Designing a minibinder against a DUF1653 domain-containing protein

A lone tryptophan, flanked by a leucine and a valine, sits on a beta strand of the target, a DUF1653 domain-containing protein.

The target's sequence is: MNLPAPAVPGIYRHYKGQRYRVLGTARHSETLEPMVVYQALYGEHGLWVRPAAMFAETVDLHGTPTARFALEQAEADPAGNTPAPAGMNP

The binder, 70 residues long, starts as: MSKRERYDFRFPARNLEGVSASDGEMVEVEVEVDPDNPNSVNVKAKTSNEEVREFVVRFFREAFRERFKE

This is the structural model for those sequences.
């Protein structure tokens, strides 16, 4: 069973069109299930939490498999890592 | 006593929209949920920034109470 890759901090587009910022990931202390915490970039900027597997899953949008959250812009983490080059198309 | 669910998060405070925070400021958040009382969510924010603390405590509590809404 493969664990999902950690969510890269950055700006993501939800399949309904709105954007969220992933703040980071954590693990459930007993099951070790990774969780993603993200913030709506609209409205009151509320916070949401979802298991990493569900954050990374595809959804069925009118019969078309679509990423629930698609990375639009990676952000450097506090260690100064550089995101992938922008030359990749969205 | 039931097992407690505990989650630990760490992220730059500057990533939070809607609060003022200095560059390089980190926030550590501990969330505990009592499975016998699912509306009972205890949030501890380790930060010296009061605005960040109030934001984090309020919104992490809501996020864990209303899990999977988005």
């Amino acid at each position: 069973m493969n664990l999902p890759a950690p969510a890269v901090p950055g700006i993501y587009r939800h399949y309904k069109g709105q954007r969220y910022r992933v703040l980071g990931t954590a693990r459930h202390s007993e099951t070790l299930e990774p969780m993603v915490v993200y913030q709506a970039l609209y409205g009151e900027h509320g916070l949401w939490v979802r298991p990493a597997a569900m954050f990374a899953e595809t959804v069925d949008l009118h019969g078309t498999p679509t990423a629930r959250f698609a990375l639009e812009q990676a952000e450097a983490d506090p260690a100064g890592n550089t995101p992938a080059p922008a030359g990749m198309n969205p | 006593m039931s097992k407690r669910e505990r989650y630990d998060f760490r992220f730059p405070a500057r990533n939070l929209e809607g609060v003022s925070a200095s560059d390089g400021e980190m926030v550590e958040v501990e969330v505990e949920v009592d499975p016998d009382n699912p509306n009972s969510v205890n949030v501890k924010a380790k930060t010296s920034n009061e605005e960040v603390r109030e934001f984090v405590v309020r919104f992490f509590r809501e996020a864990f109470r209303e899990r999977f809404k988005e």

Every structure and outcome here comes from a computer prediction, and none from a laboratory measurement. Each candidate makes its swaps in the binder and is compared with the best design so far. At first that is the starting design, which has no reliable predicted position on the target.

The first candidate, N15L+L16A, sends computed binding down. In a binder loop, a polar amide becomes a hydrophobic leucine while the neighbouring leucine shrinks to alanine. Neither version is placed reliably, so contacts cannot explain the drop.

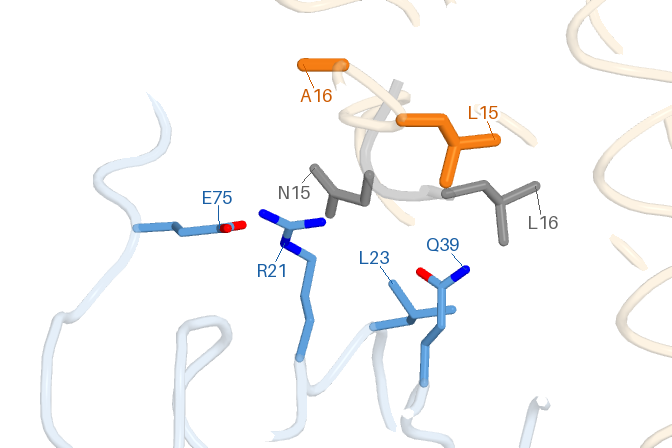
N15L+L16A is shown with old side chains in gray, new ones in orange, and target R21, L23, Q39 and E75 in blue. These views use one predicted model apiece and draw its polar contacts as dashes; only those that persist from model to model count as bonds in the text.

With N15V+F64Y, computed binding also goes down. The same loop position receives a branched hydrophobic side chain, and a ring in the binder's helix gains a hydroxyl. The placement stays uncertain, and either swap could be responsible.

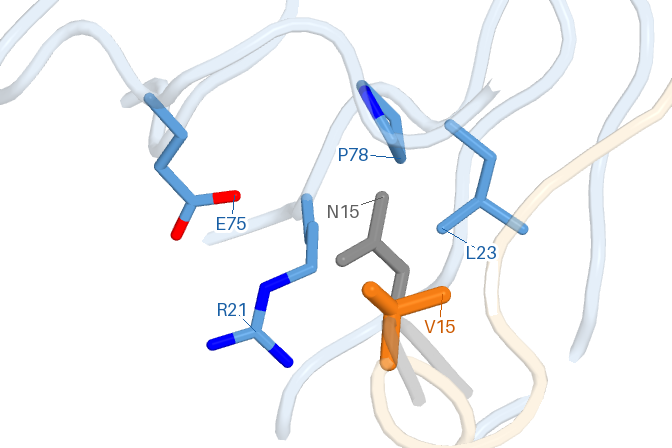
N15V is shown with target R21, L23, E75 and P78.

N15Q+L16Y lowers computed binding as well. It lengthens the loop's amide and replaces the leucine with an aromatic ring, again without a trustworthy complex to interpret. Every replacement of binder N15 so far has lost ground, though always alongside another swap.

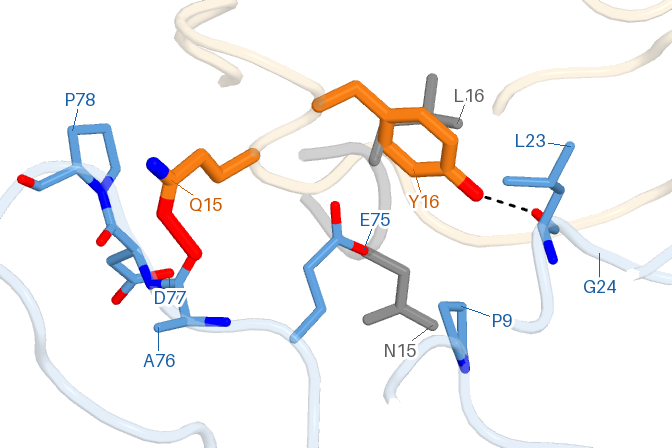
N15Q+L16Y is shown near target L23, G24, E75 and P78, with the old binder laid onto the new pose.

For F60R+F68I, computed binding falls. The helix gives up two aromatic rings, one for a positive charge and one for a smaller aliphatic group. Losing hydrophobic surface may matter, but there are no dependable contacts to check that against.

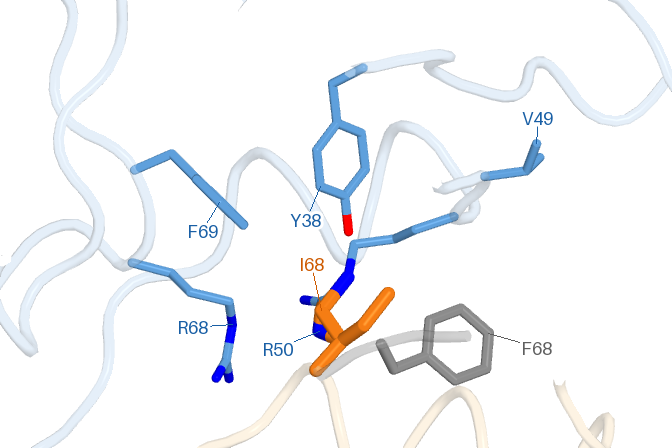
F68I is shown near target Y38, V49, R50, R68 and F69, with the old binder laid onto the new pose.

D8G+F11R takes computed binding down. Both swaps lie in the binder's first strand. Glycine generally makes a strand less stable, and arginine puts a charge where a nonpolar ring was, but the complex is too uncertain to show a cause. The starting design stays.

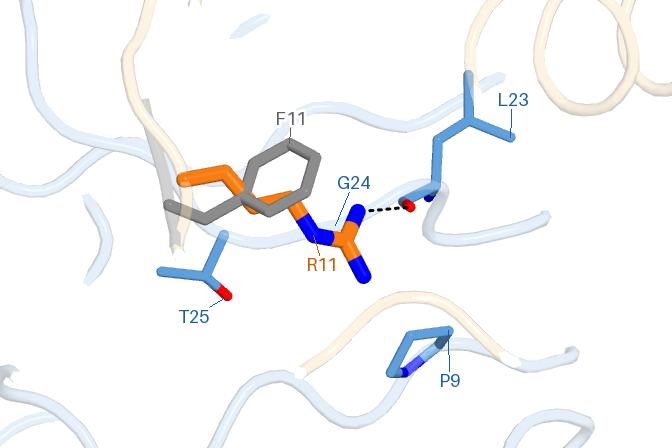
F11R is shown near target P9, L23, G24 and T25, with the old binder laid onto the new pose.

With Y7W+P12D, computed binding goes up sharply, and the binder now takes a definite position. In its first strand, W7 lies against target A26, R27, H28, E33 and M35, while D12 touches target P78. Tryptophan's broad double ring plausibly covers this mixed polar and nonpolar patch better than tyrosine can. Removing proline also restores a backbone NH, which may help the strand form. The two effects cannot be separated, and both swaps are carried forward.

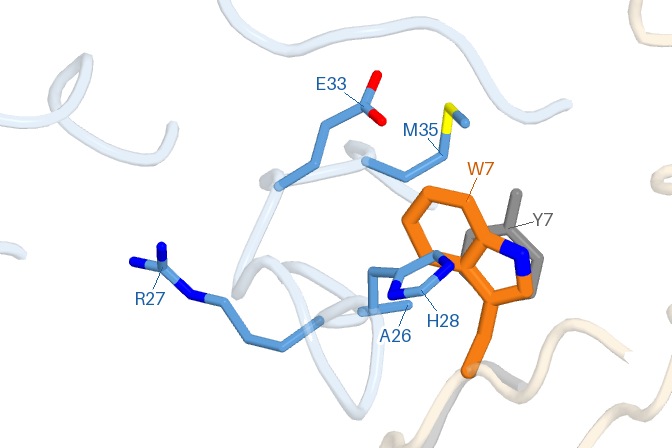
Y7W is shown with target A26, R27, H28, E33 and M35.

D8V+F9T raises computed binding further. Binder position 8 makes a backbone-to-backbone hydrogen bond with target R27 both before and after, so valine may help through its preference for strand geometry. The binder's F9 had spread over target L23, G24, T25, A26 and V37. The smaller T9 keeps the A26 contact and adds a hydrogen bond to the backbone of target T25. A well-placed polar group may suit this target strand better than a large ring, although neither swap is tested alone. Both join the best design so far.

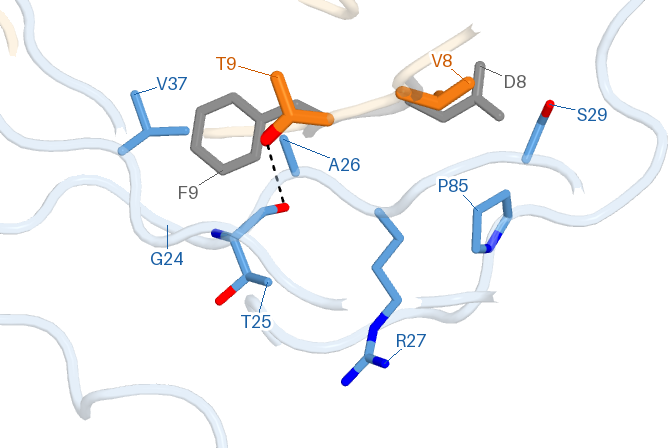
D8V+F9T is shown with target G24, T25, A26, R27, S29 and V37.

Under W7Q+E70S, computed binding drops steeply, and the binder's placement becomes unreliable. Its W7 had rested on target A26, R27, H28 and M35, whereas its terminal E70 had no lasting contact. The likelier cause is therefore the loss of the ring, whose flat surface a slender glutamine cannot supply.

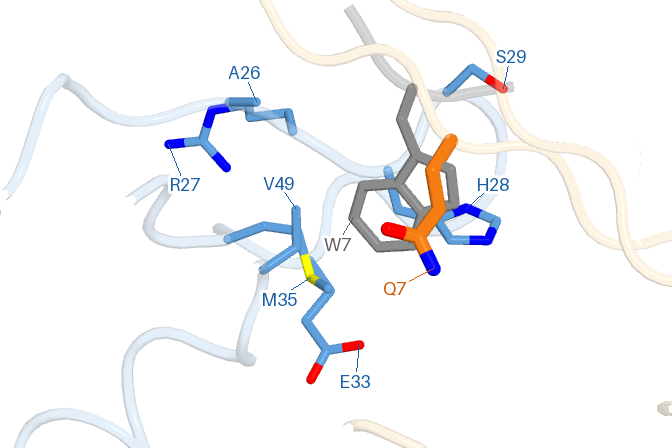
W7Q is shown with target A26, R27, H28, E33 and M35.

L16N+F55T brings computed binding far down. Binder L16, in the loop, had touched target L23, and binder F55, in the helix, had touched target L47. Both become more polar, and no dependable arrangement remains. The target's leucines probably prefer nonpolar partners, though the damage cannot be assigned to one swap.

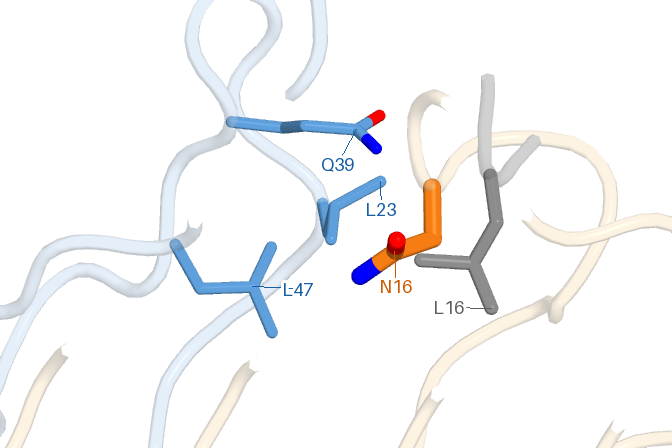
L16N is shown near target L23, Q39 and L47, with the variant laid onto the earlier design's pose.

T9S+A63Y produces another large fall in computed binding, leaving the complex uncertain. Serine keeps a hydroxyl that could still reach the backbone of target T25, but lacks threonine's strand-favoring branch. In the helix, binder A63 had fitted against target L47, V49 and the lone tryptophan, W48. Where a methyl group already reaches the target, a tyrosine may simply have no room.

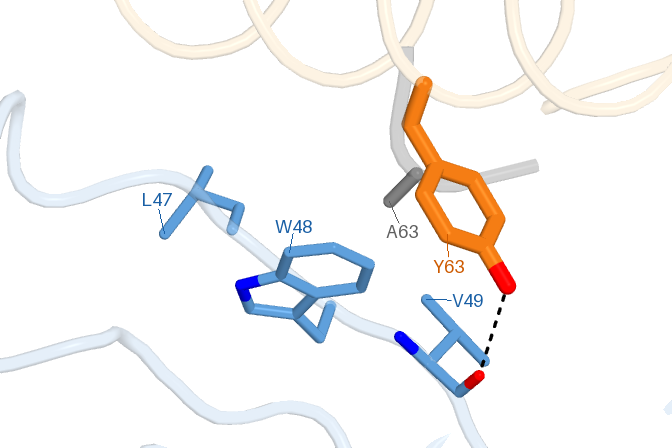
A63Y is shown with target L47, W48 and V49.

With F59L+F68W, computed binding is about level. In the helix, L59 keeps the old phenylalanine's contact with target L47 but not with G46, and W68 fails to hold the contact F68 had with target P51. Elsewhere, binder W7 gains target E33, while binder L16 and F55 lose target L23 and L47 respectively. These shifts may be minor or may cancel out, and the candidate is not kept.

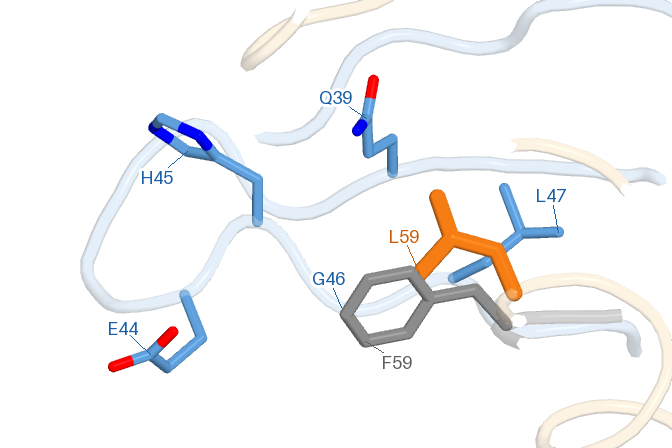
F59L is shown with target Q39, E44, H45, G46 and L47.

F55L+R58N leaves computed binding essentially unchanged. Helix position 55 no longer reaches target L47, and position 58 has no consistent partner in either form. Binder W7 picks up target E33, while binder F59 and A63 let go of target G46 and V49 respectively. The swaps are set aside, but they suggest that the F55 contact is dispensable. The earlier fall with L16N+F55T may thus stem from L16N, or from threonine's poor fit in a helix.

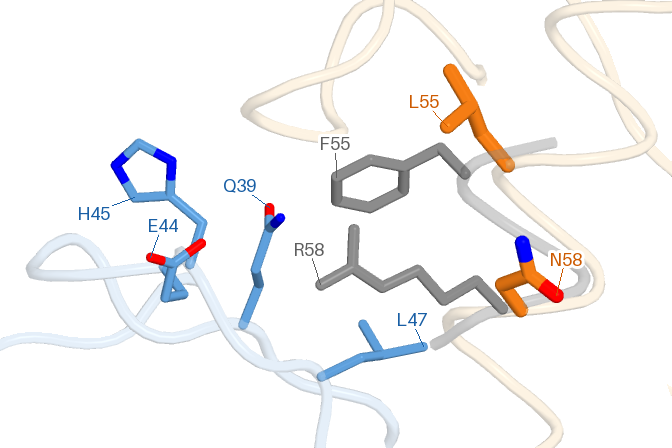
F55L+R58N is shown with target Q39, E44, H45 and L47.

Computed binding holds steady with K3I+E30D. Binder position 3, in the opening loop, loses its charge, and position 30, in the second strand, gets a shorter acid. Neither engages the target consistently before or after, which fits the lack of effect. Neither swap is retained.

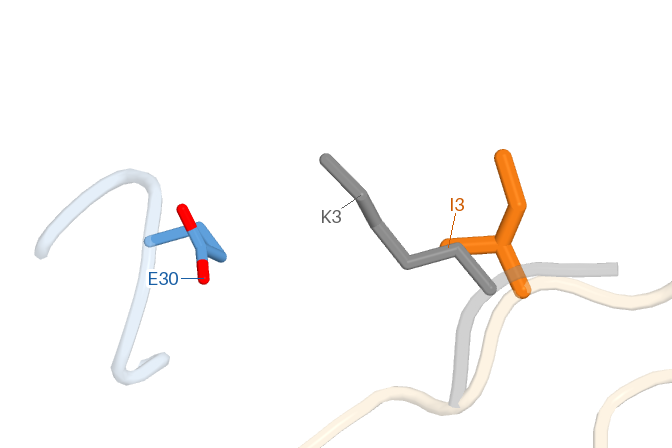
K3I is shown with the target's own E30.

F59L+E70Q moves computed binding up. Binder L59 again touches target L47 and gives up G46, while Q70, like the glutamate before it, has no stable partner. Along the helix, R67 gains target P51, F55 loses target L47, and A63 loses target V49. F59L brought no gain when paired with F68W, so either that partner masked a benefit or removing the negative side chain at position 70 helps. The contacts do not settle which. This candidate becomes the best design so far.

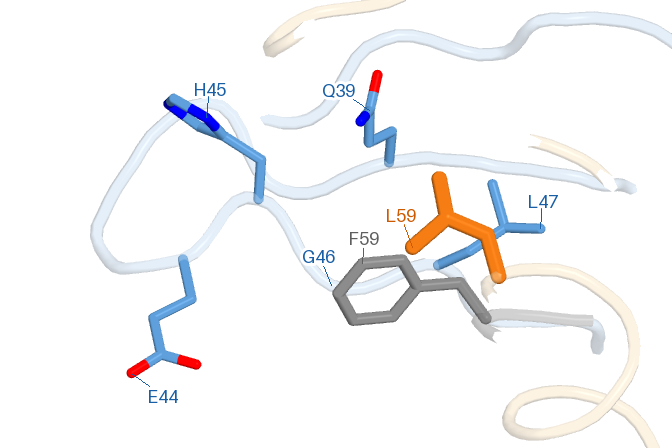
F59L is shown beside target Q39, E44, H45, G46 and L47.

With T9F+N15R, computed binding goes down. The restored binder F9 covers target L23, G24, T25, A26 and V37 but forfeits the hydrogen bond to T25. Binder R15 keeps the backbone hydrogen bond to target R21, stops packing against it, and adds a salt bridge with target E75 and a hydrogen bond to the backbone of target A76. Meanwhile binder W7 loses target A26, and binder F64 and R67 both lose target M35. The new contacts apparently do not repay those lost, which is a reason to inspect the whole interface after any swap.

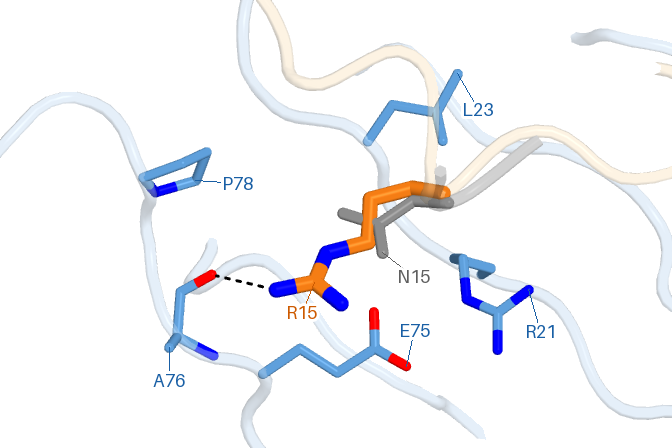
N15R is shown with target R21, L23, E75, A76 and P78.

E5F+F60V cuts computed binding heavily, and the binder no longer settles in a clear position. Its strand residue E5 had lain against target H28, and its helix residue F60 had spanned target V37 and L47. Valine may be too short to bridge that hydrophobic pair, and it suits helices less well, but the new ring at position 5 could also contribute.

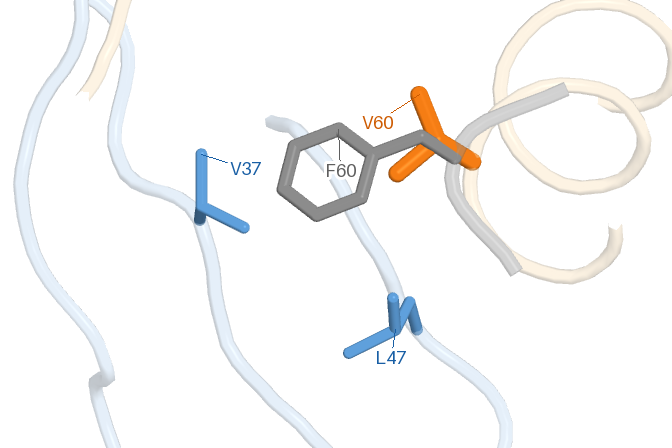
F60V is shown with target V37 and L47.

For E5R+L16R, computed binding goes down a long way, with no reliable complex left. The swaps reverse the charge beside target H28 and put a charge where binder L16 had met target L23. Asparagine and arginine at position 16 have now both accompanied large losses, suggesting a need for a nonpolar side chain, although neither was tried alone.

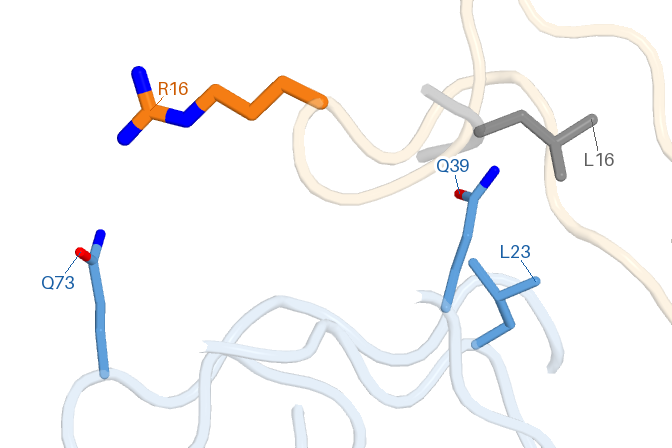
L16R is shown near target L23, Q39 and Q73, with the variant laid onto the earlier design's pose.

V8Q+A63W makes computed binding plunge and leaves the placement in doubt. Glutamine could in principle keep the backbone hydrogen bond that binder V8 made with target R27. Tryptophan is harder to accommodate where binder A63 sat against target L47 and W48. Together with the tyrosine result, this points to crowding at position 63.

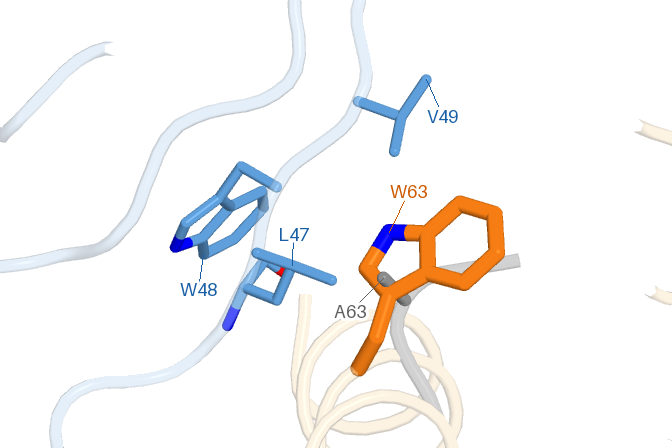
A63W is shown with target L47, W48 and V49.

With M1R+F11Y, computed binding falls sharply, and the binder loses its defined position. Its M1 had no persistent contact, while F11, in the first strand, had leaned on target L23. Tyrosine adds only a hydroxyl, but burying one without a hydrogen-bond partner is costly. That is a plausible cause, though an effect of M1R cannot be excluded.

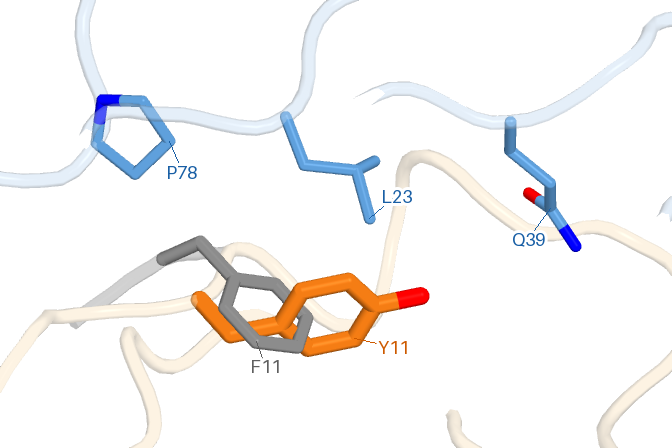
F11Y is shown near target L23, Q39 and P78, with the variant laid onto the earlier design's pose.

The best design overall is the one reached with F59L+E70Q. It carries Y7W+D8V+F9T+P12D+F59L+E70Q, its computed binding is far above that of the start, and its interface is predicted with confidence.

Its sequence is: MSKRERWVTRFDARNLEGVSASDGEMVEVEVEVDPDNPNSVNVKAKTSNEEVREFVVRLFREAFRERFKQ

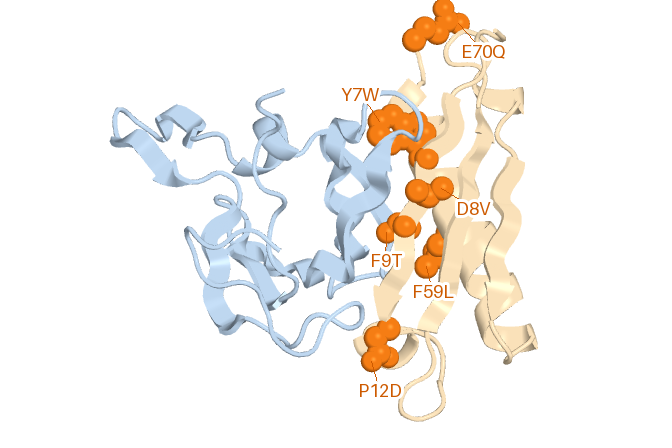
The whole final complex is shown with the target in pale blue, the binder in pale orange, and side chains that differ from the start as orange spheres.

Against this target, the predictions favor a binder that combines a strand, a loop and a helix, though every swap came paired, so preferences at single positions remain inferences. In the strand, binder R6 and V8 form backbone hydrogen bonds with target S29 and R27, and binder E5 rests on target H28. The favored pattern is a broad tryptophan at position 7, covering the patch around target H28 and M35, a strand-forming valine at 8, and a threonine at 9 that bonds to the backbone of target T25.

Around target L23, the predictions favor nonpolar side chains such as binder F11 and L16. Polar loop residues lie alongside: binder N15 hydrogen-bonds to target R21, and binder E17, which was never varied, forms a salt bridge with that arginine and a backbone hydrogen bond with target Q39.

In the helix, they favor hydrophobic side chains of fitting size: leucine at 59 against target L47, phenylalanine at 60 across target V37 and L47, and a small alanine at 63 against target L47 and W48. Binder F64 and R67 cover target M35 and V49, with R67 also reaching target P51. The changes to avoid, as far as the predictions go, are removing the ring at binder position 7, adding polarity at 11 or 16, shrinking or charging 60, and placing a bulky aromatic at 63.